# Side-chain swaps in a minibinder against a mycobacterial cupin

The target is a cupin type-2 domain-containing protein from Mycobacterium.

Target sequence: MPAGRVLITGVDAFGRSCAVRDDPLVLQGDAGLAGLLYSVLCATPAVPSIAAGGRAADALDLAVAPGSIRWMVIEYAPGAEFSMHHTDTVDFDVVLSGSVELILDDGAHPLAAGDSLVVAGVDHGWRAGPQGCRLSVVTIGASAAQ

Starting binder sequence: GLERRKERARRMDADEVAAFLSRYLAENGERDREALRVARSLLQAWLRANKDRVGPREARKIRDANPVLAQMIRILLI

Folding the sequences together gives this model.
């Protein structure tokens, strides 16, 4: 599986466009995040600054306040299962590799590399395929249901 | 109801909210779907209200307090 690349643009001291980060994609784990590896590619408040780029890759924003954005690449371990839940967010996902089932109240929905989905704050779970999966996930903080 | 509990939770520190959520789950069922939904909503409200005061140490306190809370932190990402 190709390693992947993270290219982040910004401006230099003279206001000229440049790469401010150009690294191999490196996923990391956390003891409390069993079955998940991730890399935070970018995070921005609701009103981003053009010159700032994103937040550092290692800054994990669990809150995702309304209007703020978090972009991650996340990997589910082979056969990993995540129970039904919801968040006050809208997630735009692309399956980059492997396969995964999205579990909704109406049943399991299989997804494979190249597929896109929107998780619009609904109850859902996941069941990763036998090779696991890698997802690109853009999360936008939403207001609680109203 | 839930909004009153969210207001109460927002004012807690990490140790207090971990204890509050753990007690709520013990009283209402750690495997009950609705109890888990309420606890996640309270945790998310707390995280949003306290984002400037929550770093790795605070997140670790919540994760270490209860295996169910550790799983909640995990699934907030997905």
């Amino acid at each position: 599986m190709p390693a992947g690349r993270v290219l982040i643009t910004g401006v230099d001291a003279f206001g000229r466009s440049c790469a401010v980060r150009d690294d191999p994609l490196v996923l990391q784990g956390d003891a409390g995040l069993a079955g998940l590896l991730y890399s935070v590619l970018c995070a921005t408040p609701a009103v981003p600054s053009i010159a700032a780029g994103g937040r550092a890759a290692d800054a994990l924003d669990l809150a995702v306040a309304p209007g703020s954005i978090r972009w991650m690449v996340i990997e589910y371990a082979p056969g990993a299962e995540f129970s039904m839940h919801h968040t006050d967010t809208v997630d735009f996902d692309v399956v980059l590799s492997g396969s995964v089932e999205l579990i909704l109240d109406d049943g399991a929905h299989p997804l494979a590399a190249g597929d896109s989905l929107v998780v619009a704050g609904v109850d859902h779970g996941w069941r990763a395929g036998p090779q696991g999966c890698r997802l690109s996930v853009v999360t936008i903080g939403a207001s609680a249901a109203q | 109801g839930l909004e009153r509990r969210k207001e109460r939770a927002r004012r807690m520190d990490a140790d207090e909210v971990a204890a509050f959520l753990s007690r709520y789950l013990a009283e209402n069922g750690e495997r009950d779907r609705e109890a888990l939904r309420v606890a996640r909503s309270l945790l998310q409200a707390w995280l949003r209200a306290n984002k400037d005061r929550v770093g790795p140490r605070e997140a670790r306190k919540i994760r270490d307090a209860n295996p169910v809370l550790a799983q909640m932190i995990r699934i907030l990402l997905i």

All structures and binding effects described here are computed predictions rather than measurements.

## The target loop from Ser83 to Asp88

The first variant, Arg40Asn in binder helix 3, is predicted to stabilize the complex relative to the starting design. Arginine lies against target His85, whereas asparagine rests on target His86 and hydrogen-bonds to its backbone. Binder Ser41 and Gln44 also gain hydrogen bonds to that histidine, suggesting that the short amide lets the helix settle against the loop. The swap is kept, and this variant becomes the parent, the best design so far, on which the next is built and judged.

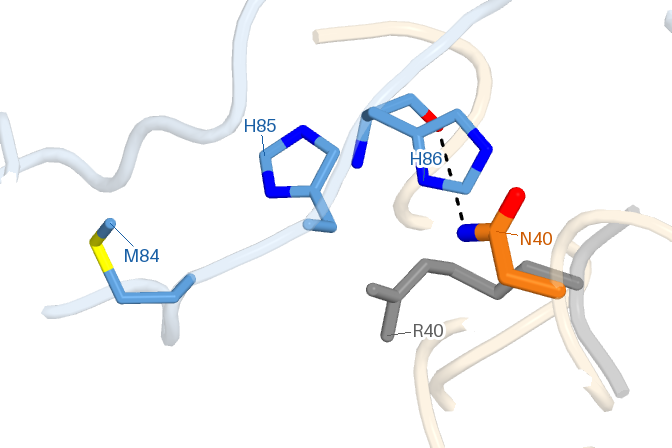
Arg40Asn, with the old side chain in gray, the new one in orange, and target Met84, His85 and His86 in blue. Only one of the repeated predictions is pictured each time, with dashes for its possible hydrogen bonds; the discussion ignores those that don't recur across predictions.

Glu34Pro + Gln71Glu is computed to be favorable. Binder position 34 has no steady target contact before or after. In helix 5, Gln71 only grazes target Leu33, while Glu71 sits against target Ser83 and hydrogen-bonds to its side chain and backbone. A carboxylate suits such hydroxyl and amide donors, although this pair cannot show which swap brings the gain. Both join the parent.

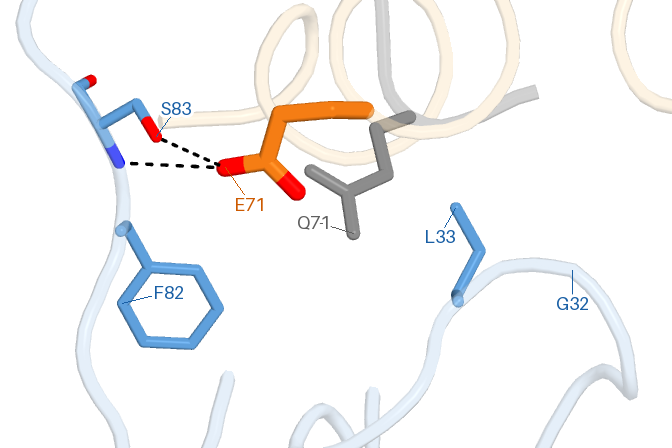
Gln71Glu beside target Gly32, Leu33, Phe82 and Ser83.

Asn40Arg + Arg63Trp is predicted to destabilize the complex greatly. Arg40 keeps the hydrogen bonds to target His86 and adds a salt bridge to target Asp123, while Trp63 touches target Asp30 as well as Gly32. However, binder Ser41 and Gln44 lose their bonds to target His86, and binder Lys51 loses its salt bridge to target Asp61. These losses may outweigh the gains at the swapped positions. The parent is unchanged.

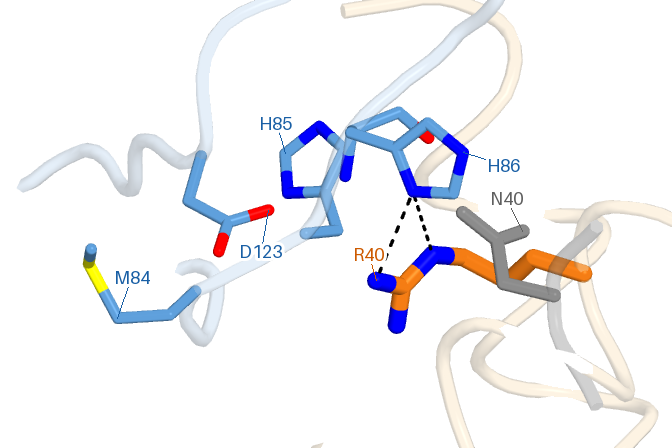
Asn40Arg with target Met84, His85, His86 and Asp123.

## The target backbone around Val64, Asp88 and Ala142

For Asn40Gln + Arg48Glu, the computed effect is strongly unfavorable. Gln40 still touches target His86 but no longer hydrogen-bonds to it. In the parent, Arg48 of helix 3 bonds to the backbone of target Ala63, Val64, Asp88 and Ala142, whereas Glu48 merely leans on target Ala65. Arginine can donate hydrogen bonds to backbone carbonyls and a carboxylate cannot, which probably contributes to the penalty. Neither swap is kept.

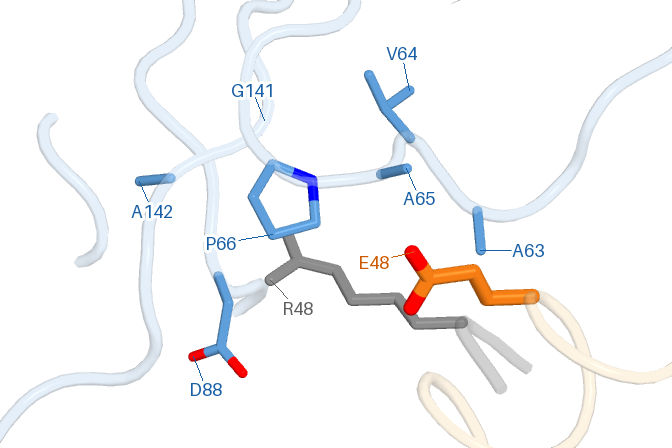
Arg48Glu among target Ala63 to Pro66, Asp88 and Ala142.

Arg48Trp + Arg74Ser is also computed to be strongly unfavorable, and is dropped. Besides replacing Arg48, it removes a helix 5 arginine that lies across target Leu33, Ala34 and Phe82 and bonds to the backbone of Ala34 and Glu81. The variant cannot be placed reliably on the target, so its new contacts are unknown, as is each swap's share of the loss.

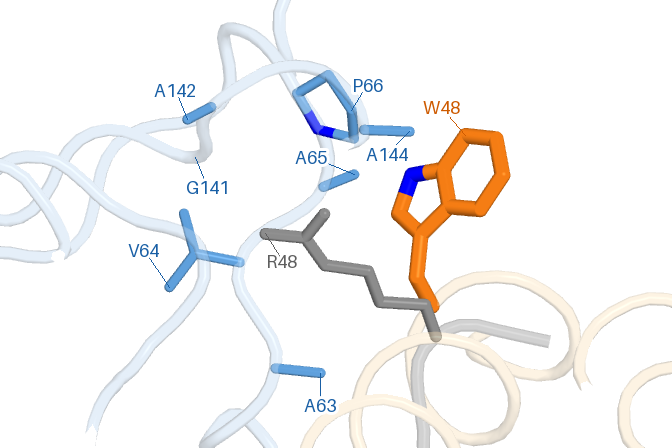
Arg48Trp with target Ala63 to Pro66, Gly141, Ala142 and Ala144.

Ser41Asp + Arg48Tyr is predicted to destabilize the complex severely. Asp41 hydrogen-bonds to target His86, as serine does. Tyr48 rests on target Ala65 and Pro66 but makes none of arginine's backbone bonds, and binder Asn40 loses its hold on target His86. The parent stands.

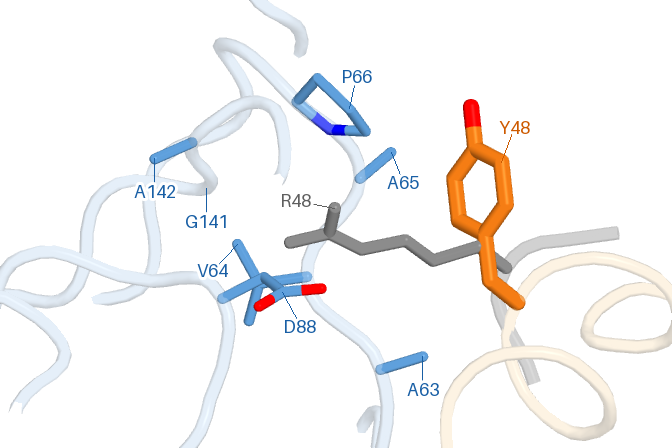
Arg48Tyr, from the paired swap, near target Ala63 to Pro66, Asp88 and Ala142.

Arg48Tyr alone is computed to be highly unfavorable too, so a large penalty does not require Asp41. The ring touches only target Ala65, and the backbone bonds are again absent. Aromatic bulk appears to be a poor substitute for a guanidinium group that links separate target loops. Arg48 stays.

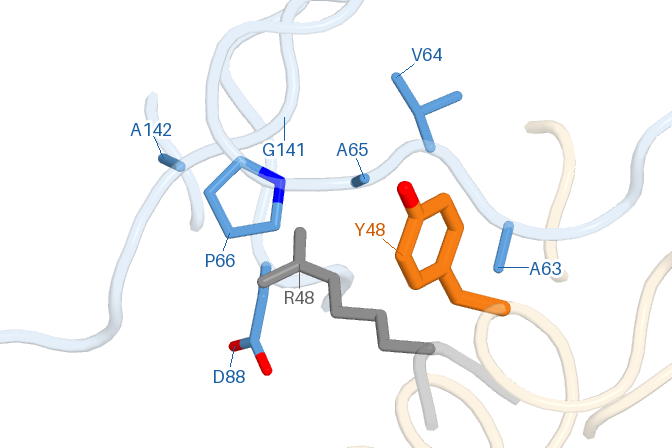
Arg48Tyr as a single swap, with target Ala63 to Pro66, Asp88 and Ala142.

## Binder helices 4 and 5

Ala59Leu + Ile75Thr is predicted to stabilize the complex. In helix 4, Ala59 has no steady target contact, but the longer leucine reaches target Leu62. In helix 5, Thr75 gives up isoleucine's contact with target Phe82, while still touching target His85 and bonding to it through its own backbone. The new hydrophobic contact between leucines is a plausible source of the gain, though neither swap is tested alone. Both are carried forward.

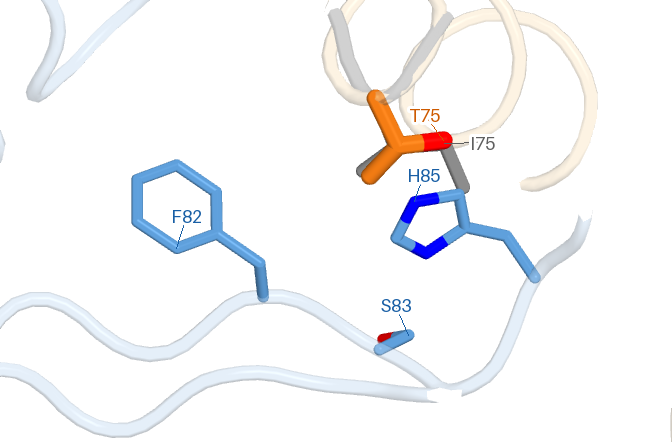
Ile75Thr next to target Phe82, Ser83 and His85.

Against this new parent, Glu71Met is computed to be unfavorable and is not kept. Methionine only brushes target Ser83, losing glutamate's hydrogen bonds, and binder Arg74 loses its bond to the backbone of target Glu81. This single swap supports the idea that position 71 benefits from a strong hydrogen-bond acceptor.

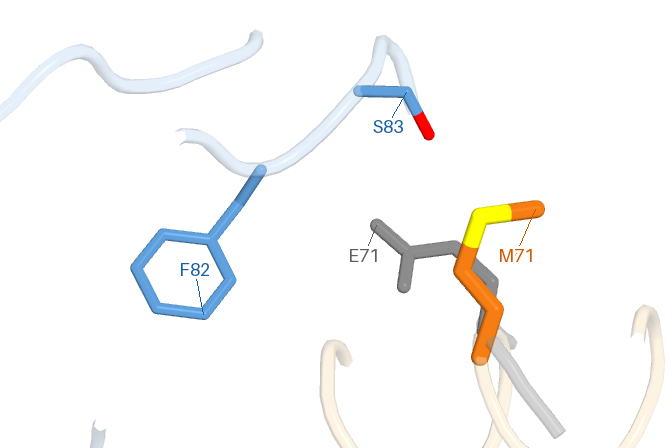
Glu71Met with target Phe82 and Ser83.

The prediction for Glu71Gln + Arg74Met is likewise unfavorable. Gln71 scarcely reaches target Ser83, so a neutral amide does not seem to stand in for the carboxylate. Met74 preserves the nonpolar contacts with target Leu33 and Phe82, but has no side-chain donor for the backbone of target Ala34 and Glu81. Either loss could matter, and both swaps are dropped.

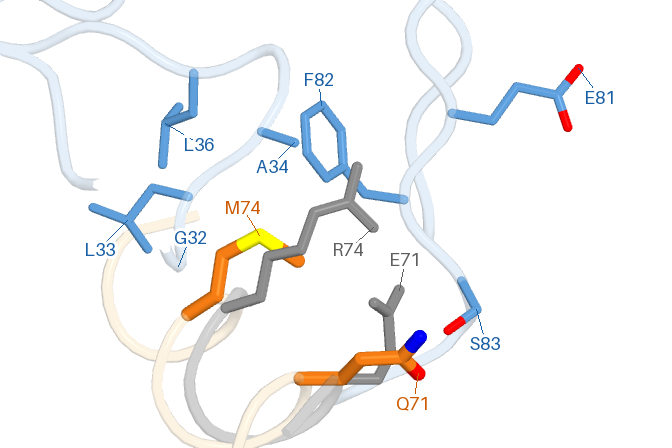
Glu71Gln + Arg74Met with target Leu33, Ala34, Glu81, Phe82 and Ser83.

## The target loops at Asp61 and Leu33

Lys51Arg, in binder helix 3, is computed to be about neutral. Either side chain forms a salt bridge with target Asp61, suggesting that the shape of the positive group matters little here. The parent retains lysine.

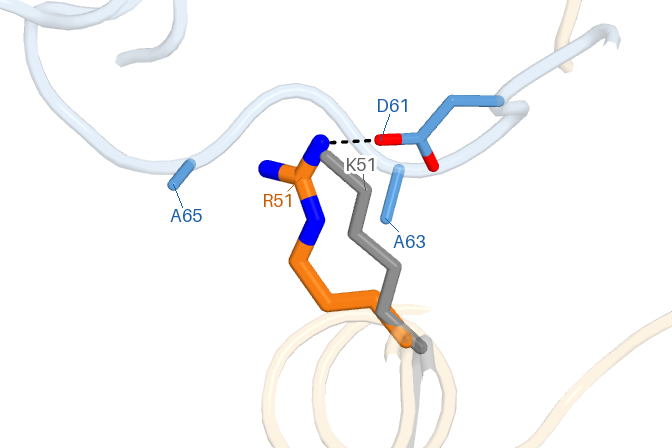
Lys51Arg near target Asp61, Ala63 and Ala65.

A large destabilization is predicted for Arg74Asn. Asparagine bonds to the backbone of target Gly32, but gives up arginine's contacts with target Leu33, Ala34, Glu81 and Phe82. Binder Glu71 also loses part of its grip on target Ser83. The side chain is probably too short to span the two target segments, and Arg74 stays.

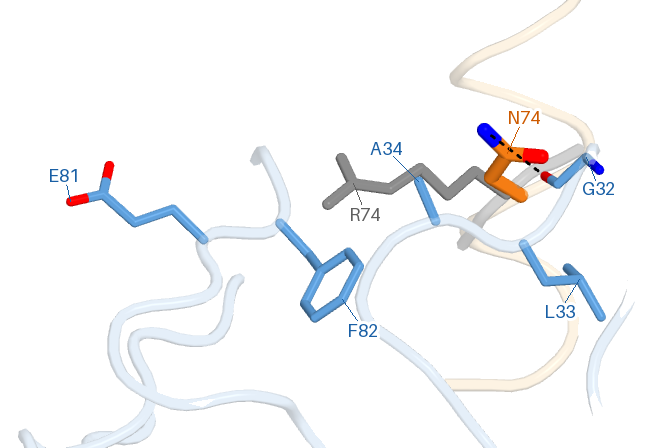
Arg74Asn with target Gly32, Leu33, Ala34, Glu81 and Phe82.

## The binder's C-terminal tail and the helices beside it

Ile78Glu is computed to be strongly unfavorable and is discarded. The parent's terminal isoleucine nestles among target Leu36, Tyr76, Phe82 and Trp126, and its backbone hydrogen-bonds to target His124 and Trp126. No reliable bound arrangement emerges with glutamate. The likely reason is the cost of placing a charged side chain in a hydrophobic, largely aromatic pocket.

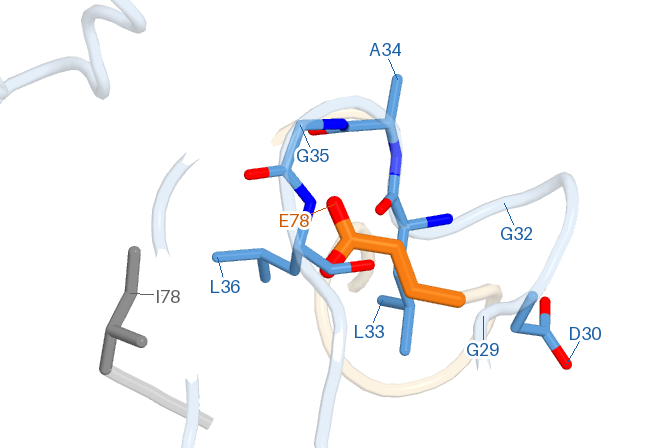
Ile78Glu laid onto the parent's pose, with target Gly29, Asp30 and Gly32 to Leu36.

Back on helix 3, Asn40Val is predicted to destabilize the complex greatly. Valine touches target His86, but its side chain cannot hydrogen-bond, and binder Ser41 and Gln44 lose their bonds to that histidine as well. Of the residues tried at position 40, only asparagine is accompanied by the bond from binder Gln44 to the target His86 backbone. Both its length and its polarity seem to matter, and it remains in the parent.

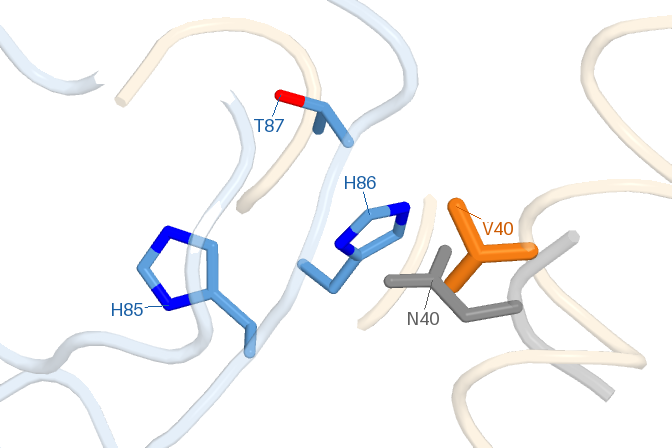
Asn40Val beside target His85, His86 and Thr87.

Arg33Lys + Arg74Lys is computed to be unfavorable. Lys33 keeps the salt bridge to target Asp105 but loses contact with target Asp123 and Met84. Lys74 still lies on target Leu33 and Phe82 and bonds to Ala34, yet misses the Glu81 backbone, while binder Glu71 lets go of target Ser83. Preserving charge is apparently not enough for at least one of these positions, so the parent keeps both arginines.

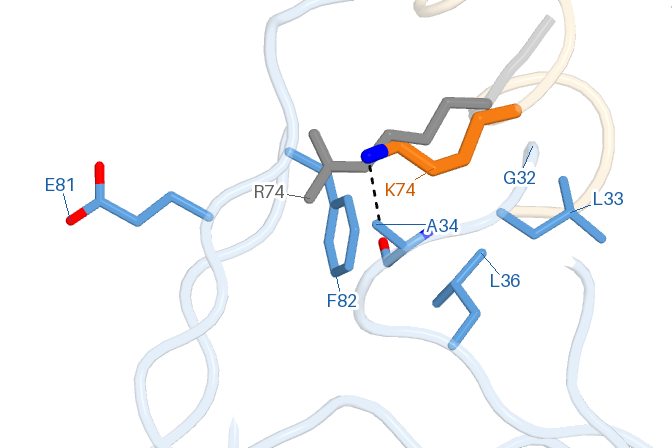
Arg74Lys with target Leu33, Ala34, Leu36, Glu81 and Phe82.

With Arg48Phe + Lys51His, the predicted destabilization is large. Phe48 touches target Ala65 in place of arginine's bonds to the backbone of target Val64, Asp88 and Ala142. His51 loses the salt bridge to target Asp61 and finds no steady partner. The result resembles that of Arg48Tyr, although His51 may add to the penalty. Neither swap is kept.

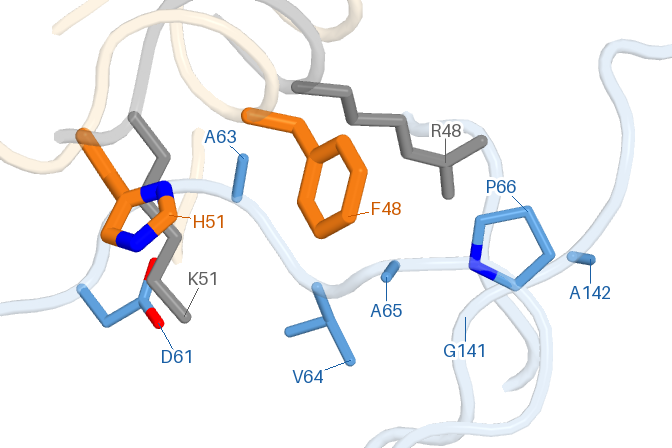
Arg48Phe + Lys51His with target Asp61, Ala63 to Pro66 and Ala142.

Ser41Pro + Leu77Val is predicted to destabilize the complex. Pro41 touches target His86 without serine's hydrogen bond, and proline may also distort the helix. In the tail, Leu77 reaches target Tyr38, Leu60, Leu62, Met72 and Ile74, whereas the shorter valine reaches only Leu60. The polar and hydrophobic losses cannot be separated here, and the parent stands.

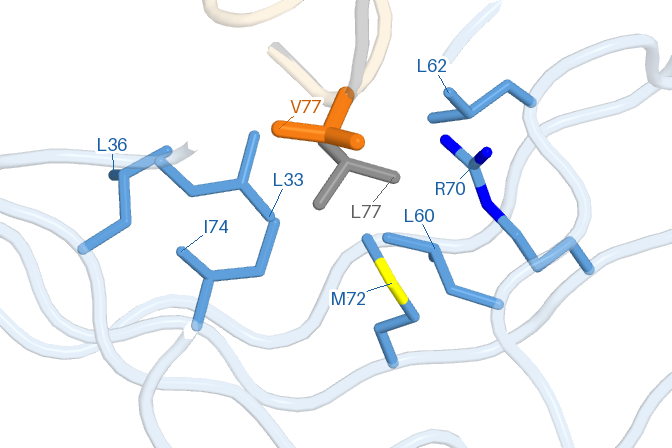
Leu77Val among target Leu33, Leu36, Leu60, Leu62, Arg70, Met72 and Ile74.

## The interface as a whole

The best design overall carries Glu34Pro + Arg40Asn + Ala59Leu + Gln71Glu + Ile75Thr. It is computed to be far more favorable than the starting design, and its interface is predicted with confidence.

Final binder sequence: GLERRKERARRMDADEVAAFLSRYLAENGERDRPALRVANSLLQAWLRANKDRVGPRELRKIRDANPVLAEMIRTLLI

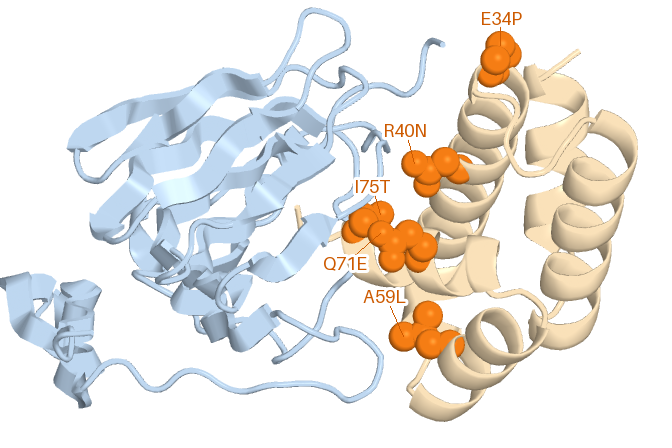
The whole final complex, with the target in pale blue, the binder in pale orange, and side chains that differ from the start as orange spheres.

The predictions favor a binder that combines a hydrophobic tail with well-placed polar groups on its helices. In the tail, Leu77 and Ile78 fit against the target's aliphatic and aromatic side chains. On helix 3, the short amide of Asn40 is preferred at target His86, supported by binder Ser41 and Gln44. Position 48 favors arginine, which donates hydrogen bonds to the target backbone, while position 51 accepts lysine or arginine opposite target Asp61. On helix 5, the preferences are glutamate at 71, facing target Ser83, and arginine at 74, long enough to link target Ala34 and Glu81. Binder Arg33, Pro34, Leu59, Arg63 and Thr75 also belong to the favored design, but their support comes only from paired swaps.

The predictions argue against an aromatic or acidic residue at binder position 48, a nonpolar or longer one at 40, an uncharged one at 71, a short one at 74 and an acidic one at 78. Shortening Leu77 and placing proline at 41 are disfavored at least in combination.